A nanobody against a Chloroflexota response regulator

The target is a response regulator transcription factor from Chloroflexota, possibly just one domain of it: MRGGDVTQVSGKEYERGIVAGQKHVLVIDDDPDFLDYVTIVLSANDYRVRTARSAGEGLEMMRQDLPDLVMLDVMISYALDGWDVSRQMQSDSRLRDIPVLIVSAIVSREDDDLLASDKGGRVDAFMSKPLEPSALLSCVAGLIRTS

The starting binder is a nanobody (VHH): QVQLVESGGGPVEAGGSLRLSCAASGRTFSIQIMAWFRQAPGKEREFLSVLNWFNGRASIADSVKGRFTMSRDPAKITVYLQMNGLKPEDTAVYYCAASREFYGLGQTDPSDYGDWGQGTQVTVSS

Here is the predicted structure of the unmutated complex.
């Protein structure tokens, strides 16, 4: 396995105040068990993981430290607040290029309409809960690699 | 279930161009990624191109890079394969495929795709 060589963490990334090669995923979801699960899976695979339990917290955190990927539950608090996060990211020049993985337990009729339209903001992939570790890891790697 | 219908194939002279279309219908909200494959007589199925349905980004196989381009029209729920500089070795049945799962633009294995069209024949004469 040639990927994951520790020597990849050298010098150049140090100048920007980041650990070289480590990708940053921000997970926004109000379910603490889901946040714990995703953190365990992603951290075991060398991702830096930050979590937020509200839309406002998530937006503030991504503005402080730009993630390489945002995982976003559309049902963060009450009805569709997660879509507002995606729309705000799309309207902000610093955030609009960050890929967004939408996650949902059950796709409602309202979610179906938003996924099919431009009203929901940026969407780069979608996964239904529960997330299998291999599918989650493949999707996250694929989104970061192509962003 | 997603139904895929390819069109635009046919005979073409070497050096010519064709644009293939693949229209999707049914439960199209489930599509995350779409791809083009081809299969020449006696050959294994060959990956050509893959496109992220949500953002339109695409990747093209090295063997056809510079000649083939993949794009989409969300309003018609359709993807296209523009083929230029066609050669006799491009003769094949061309297939459109879709997946409900996204593993990235490196998703080039036919087994990663659950929905397939019936194919459209492209025949390039010398």
């Amino acid at each position: 396995m040639r990927g994951g060589d520790v020597t990849q963490v050298s010098g150049k990334e140090y100048e920007r105040g980041i650990v070289a090669g480590q990708k940053h995923v921000l997970v926004i979801d109000d379910d603490p068990d889901f946040l714990d699960y995703v953190t365990i899976v992603l951290s075991a695979n060398d991702y830096r993981v930050r979590t937020a339990r509200s839309a406002g917290e998530g937006l503030e955190m991504m503005r402080q430290d730009l993630p390489d990927l945002v995982m976003l539950d559309v049902m963060i608090s009450y009805a569709l607040d997660g879509w507002d996060v995606s729309r705000q990211m799309q309207s902000d020049s610093r955030l609009r290029d960050i890929p967004v993985l939408i996650v949902s337990a059950i796709v409602s009729r309202e979610d179906d309409d938003l996924l099919a339209s431009d009203k929901g903001g940026r969407v780069d992939a979608f996964m239904s809960k529960p997330l299998e570790p291999s599918a989650l890891l493949s999707c996250v790697a694929g989104l970061i690699r192509t962003s | 279930q997603v139904q895929l219908v390819e069109s635009g194939g046919g005979p073409v002279e070497a050096g010519g161009s064709l644009r293939l279309s693949c229209a999707a219908s049914g439960r199209t909200f489930s599509i995350q990624i779409m791809a083009w494959f081809r299969q020449a007589p006696g050959k294994e199925r060959e990956f050509l191109s893959v496109l992220n349905w949500f953002n339109g980004r695409a990747s093209i196989a090295d063997s056809v890079k510079g000649r083939f381009t993949m794009s989409r029209d969300p309003a018609k729920i359709t993807v296209y394969l523009q083929m230029n500089g066609l050669k006799p070795e491009d003769t094949a049945v061309y297939y459109c495929a879709a997946s409900r799962e996204f593993y990235g633009l490196g998703q080039t294995d036919p087994s990663d795709y659950g929905d397939w069209g019936q194919g459209t024949q492209v025949t390039v004469s010398s």

The site centres on a target strand carrying Ala125 and Phe126, preceded by the loop residues Val123 and Asp124. It also takes in Val107 in another loop, the helical residues Asp112, Leu115 and Ala116, and a helical surface made of Ala135, Ser138, Cys139, Gly142, Leu143, Arg145 and Thr146, with Ser147 just beyond. Numbering is sequential along each chain and follows no antibody scheme.

All structures and binding effects described here are computed, not measured. Each candidate is a mutation of the template, meaning the best design so far. The first template is the starting nanobody, which cannot be placed on the target with any confidence.

The first candidate, p.Phe54Lys in CDR2, is predicted to impair binding. It exchanges an aromatic ring for a flexible, positively charged chain. Losing hydrophobic surface may be the cost, but neither version has a reliable pose in which to check that. The template keeps Phe54.

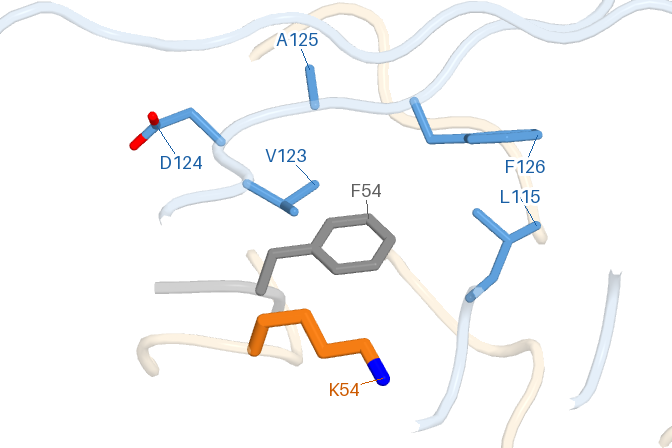
The binder's p.Phe54Lys, with the old side chain in gray, the new one in orange, and target Leu115 and Val123 to Phe126 in blue. Here and below, any dashes link polar atoms that lie close in one sampled model; some don't hold up in repeat predictions, and the text doesn't count them.

In CDR3, p.Gly104Gln leaves predicted binding essentially unchanged. Glutamine adds a polar side chain and restricts a backbone that glycine leaves free. The docking is uncertain before and after, so no contact can be assigned, and the mutation is not kept.

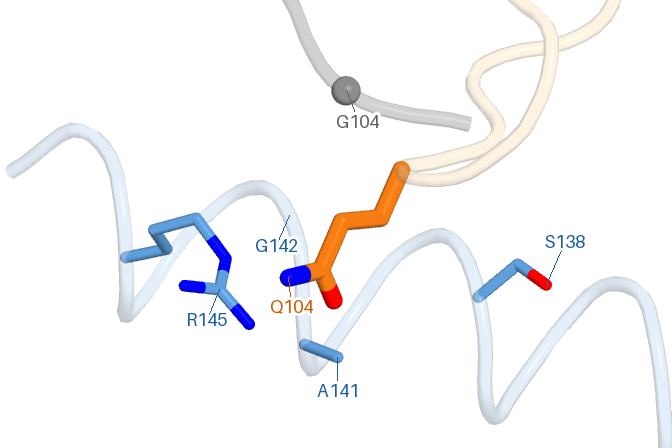
The p.Gly104Gln site with target Ser138, Ala141, Gly142 and Arg145, the old binder superposed on the new pose.

With p.Asn52Asp in CDR2, the candidate is expected to be a weaker binder. The shape is nearly the same, but an amide that can donate hydrogen bonds becomes a charged carboxylate that cannot. Either difference could matter, and without a dependable pose for either design we cannot separate them.

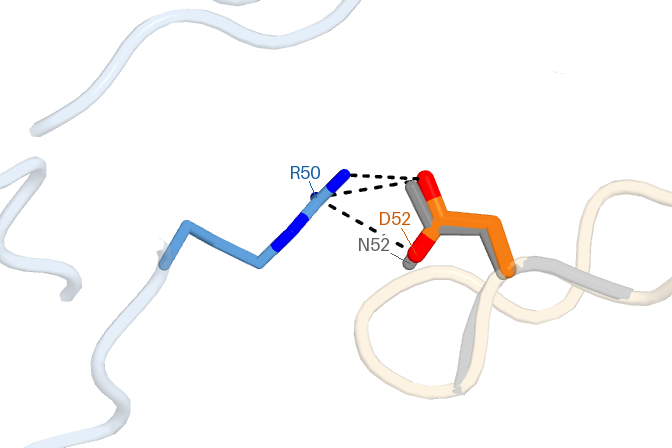
The p.Asn52Asp site with target Arg50, the old binder overlaid on the new pose.

The predicted effect of p.Gln32Arg, in CDR1, is negative. The side chain grows longer and gains a positive charge, and the nanobody still has no settled placement. Bulk or charge may be unwelcome here, though there are no contacts to show it.

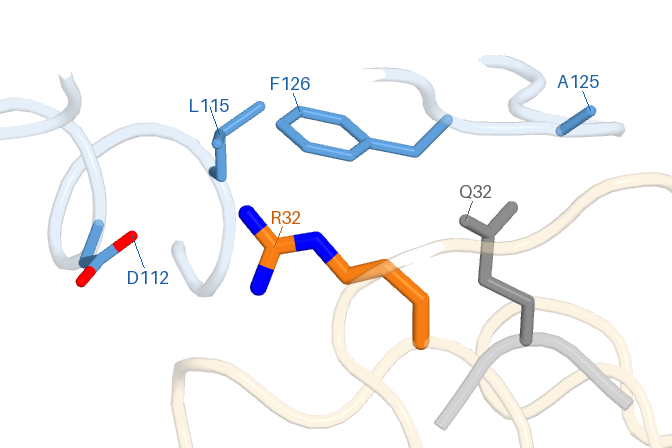
A close view of p.Gln32Arg with target Asp112, Leu115, Ala125 and Phe126.

The CDR3 mutation p.Phe102Tyr is predicted to destabilize the complex. The only addition is a hydroxyl, which can be costly if it is buried without a partner. That remains a guess, since both poses are uncertain. Phe102 stays.

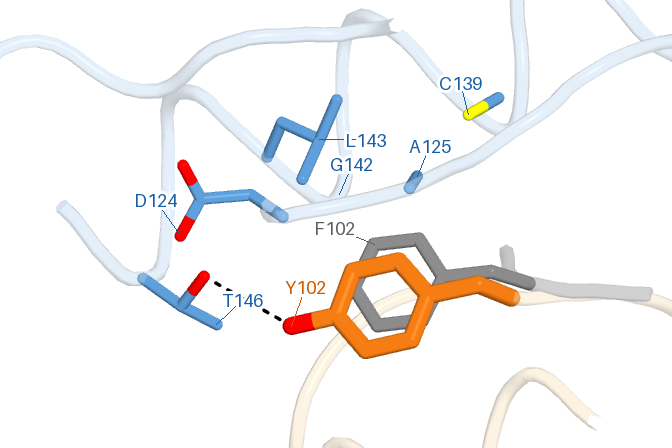
The p.Phe102Tyr site with target Asp124, Ala125, Cys139, Gly142, Leu143 and Thr146.

The same substitution in CDR1, p.Phe29Tyr, has a roughly neutral predicted effect. Whereas the template gives no trustworthy position for Phe29, Tyr29 is modelled against target Val107 and Asp112. A describable contact does not amount to an overall gain here, and the starting design remains the template.

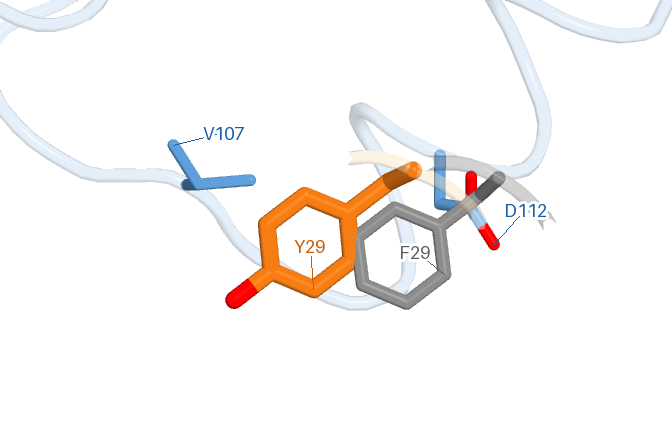
A close view of p.Phe29Tyr with target Val107 and Asp112.

Back at binder position 32, p.Gln32Leu is predicted to impair binding. A branched hydrocarbon replaces the polar amide, and neither design docks convincingly. Contacts cannot explain the result, but simply making this position hydrophobic does not seem to help.

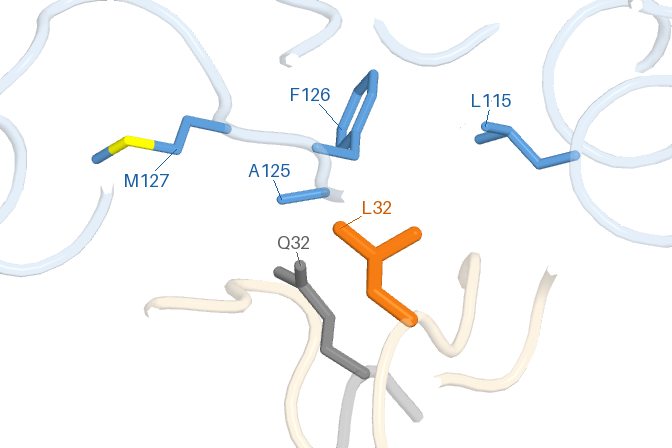
The p.Gln32Leu site with target Leu115, Ala125, Phe126 and Met127.

The candidate carrying p.Phe29Met is expected to be a weaker binder. Methionine is still hydrophobic, but it is flexible where phenylalanine is flat and rigid. Since tyrosine is tolerated, the position may prefer a ring, although neither pose in this comparison is firm enough to say why.

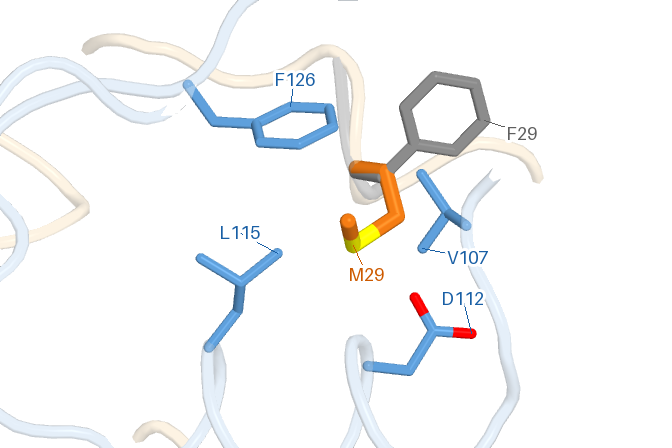
The p.Phe29Met site with target Val107, Asp112, Leu115 and Phe126, the old binder superposed on the new pose.

Next, p.Gln32Asn in CDR1 is predicted to stabilize the complex greatly. With glutamine there is no reliable pose; with asparagine the nanobody has a defined position, and Asn32 hydrogen-bonds to the backbone of target Phe126. The two side chains carry the same amide and differ by only a methylene. A strand backbone has little freedom to adjust to a partner, so the shorter reach plausibly puts the amide where that bond can form. This candidate becomes the template.

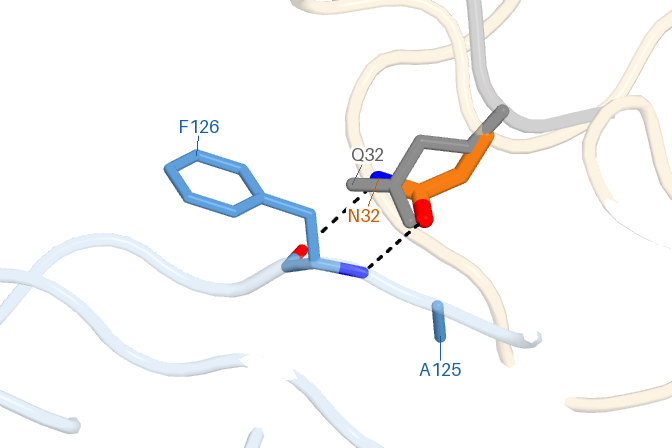
A close view of p.Gln32Asn with target Ala125 and Phe126.

One residue along, p.Ile33Val makes no appreciable difference to predicted binding. Neither isoleucine nor the slightly smaller valine keeps up a contact with the target, which probably explains the indifference. The template retains Ile33.

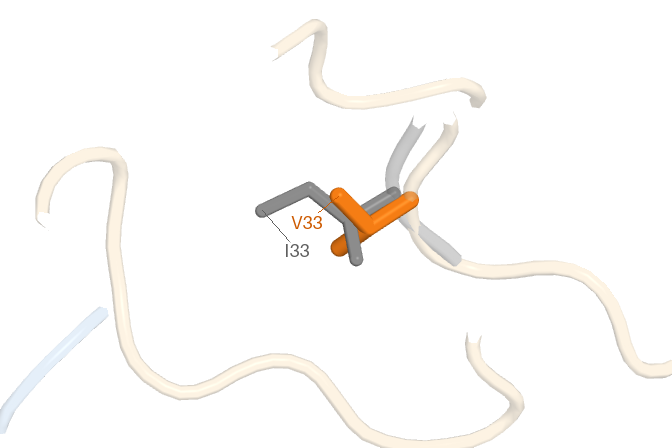
The p.Ile33Val site, with no target residue near enough to draw.

For p.Asn32Val, the predicted effect is strongly negative. Valine's side chain cannot replace the hydrogen bond to the backbone of target Phe126, and the pose becomes uncertain again. As valine is also compact, this suggests that asparagine's advantage depends on its polar group as well as its size.

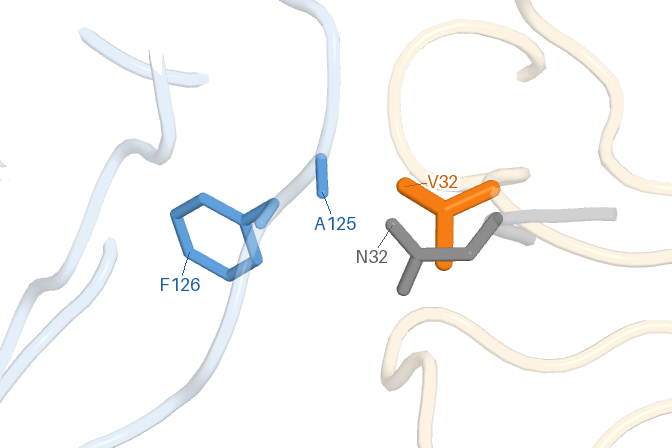
A close view of p.Asn32Val with target Ala125 and Phe126.

In CDR3, p.Tyr103Ala is predicted to improve binding. Tyr103 rests against target Ser138; Ala103 keeps that contact and adds a hydrogen bond from its own backbone to target Arg145. The neighbouring binder residue, Phe102, also gains packing against target Ala125. A reasonable reading is that removing the large ring lets the loop settle more closely onto the helix and strand. The mutation joins Asn32 in the template.

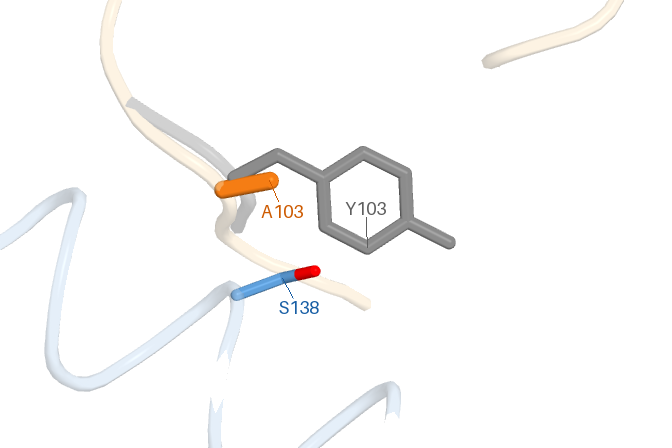
The p.Tyr103Ala site with target Ser138.

Tried on this new template, p.Ile33Val is again predicted to be about neutral. Neither side chain engages the target consistently, so the change in CDR3 does not appear to have brought position 33 into the interface. Isoleucine stays.

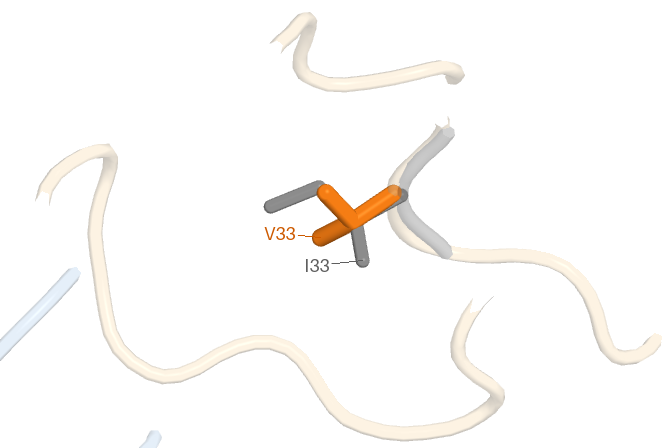
A close view of p.Ile33Val, with no target residue within drawing range.

In CDR2, p.Phe54Asp is predicted to destabilize the complex severely. In the template, the ring lies against target Leu115, Val123, Asp124, Ala125 and Phe126; with aspartate, no credible pose remains. A short carboxylate is poorly suited to covering this largely hydrophobic patch and may also be repelled by Asp124. Lysine was unfavourable too, on the starting design, so the shared problem is probably the exchange of a broad nonpolar surface for a charge of either sign.

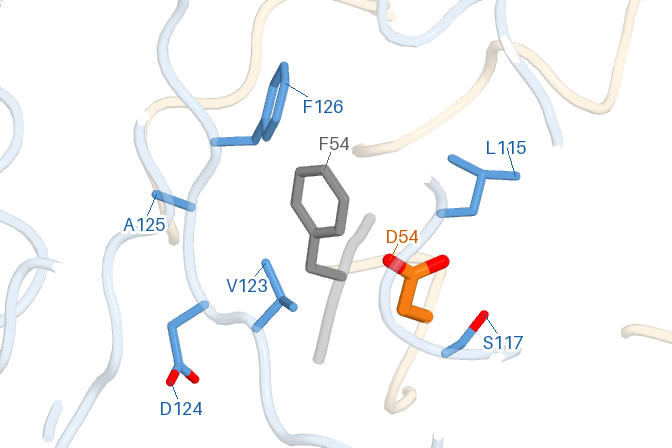
The p.Phe54Asp site with target Leu115, Ser117 and Val123 to Phe126.

With p.Asn32Asp, the nanobody is expected to be a much weaker binder. Asp32 forms a salt bridge with target Arg109 in place of the hydrogen bond to the Phe126 backbone. Packing is lost in all three CDRs: binder Phe29 leaves target Val107, Phe54 leaves Leu115, and Phe102 leaves Ala125. Binder Arg57 also comes close to the like charge of target Arg122. The carboxylate seems to shift the whole binding arrangement, at a cost the salt bridge cannot repay. Asn32 is retained.

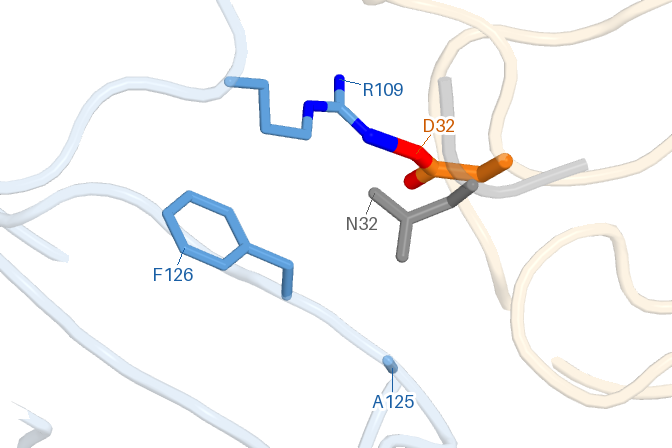
A close view of p.Asn32Asp with target Arg109, Ala125 and Phe126.

The CDR1 mutation p.Phe29His leaves predicted binding about where it was. Like phenylalanine, histidine touches target Val107, and it also packs against and hydrogen-bonds to Asp112. The cost of taking polar groups out of water may offset that bond. The result fits a position that accepts several aromatic rings, and the template is unchanged.

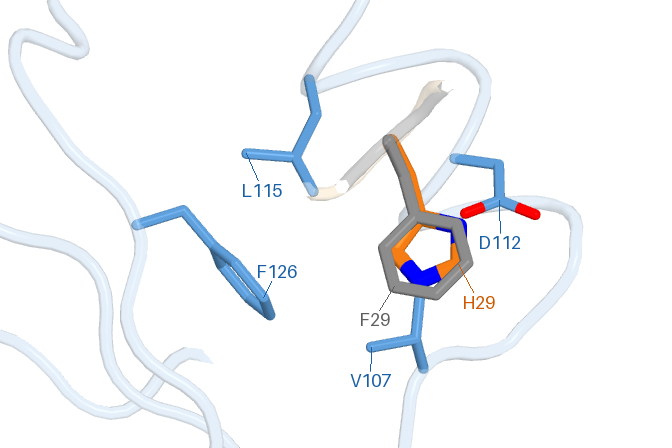
The p.Phe29His site with target Val107, Asp112, Leu115 and Phe126.

The best design overall carries p.Gln32Asn and p.Tyr103Ala: QVQLVESGGGPVEAGGSLRLSCAASGRTFSINIMAWFRQAPGKEREFLSVLNWFNGRASIADSVKGRFTMSRDPAKITVYLQMNGLKPEDTAVYYCAASREFAGLGQTDPSDYGDWGQGTQVTVSS

It is expected to be a far stronger binder than the starting nanobody, although confidence in its modelled interface is only moderate.

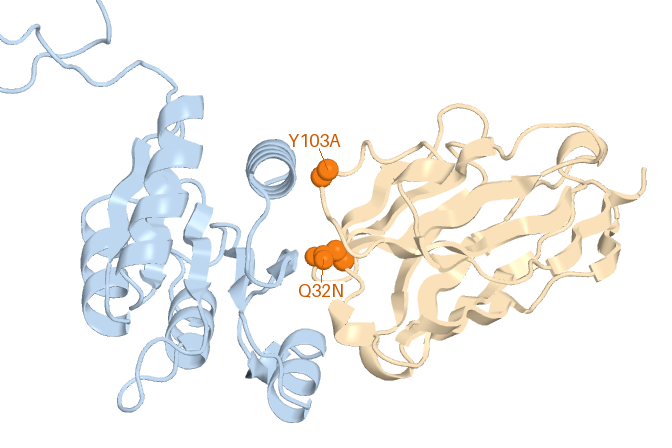
The whole final complex, with the target in pale blue, the binder in pale orange, and the side chains from p.Gln32Asn and p.Tyr103Ala as orange spheres.

Against this target, the predictions favor short, neutral amides that meet the backbone in and beside the strand. Binder Asn32, bonded to target Phe126, is the clearest case: glutamine, arginine, leucine, valine and aspartate all do less well. In the final model, binder Asn52 bonds to the backbone of target Asp124, and Asn55, which was never varied, also bonds to that residue.

Around these polar contacts, the predictions favor aromatic packing. Binder Phe54 covers the patch formed by target Leu115 and Val123 to Phe126. Binder Phe102 lies on target Ala125, Cys139, Gly142 and Leu143, a nonpolar setting that may explain why tyrosine fared worse in the starting design. Position 29, beside target Val107, is more permissive, accepting tyrosine or histidine without a clear gain, though methionine is disfavored. At the target's last helix, alanine is preferred to tyrosine at binder position 103, where the backbone reaches target Arg145, while the untested binder Arg57 packs against target Thr146 and bonds to its backbone.

The changes to avoid, on these predictions, are a charge at binder position 54, a carboxylate in place of Asn32 or Asn52, a hydroxyl on Phe102, and a new salt bridge that comes at the expense of the existing backbone bond and packing.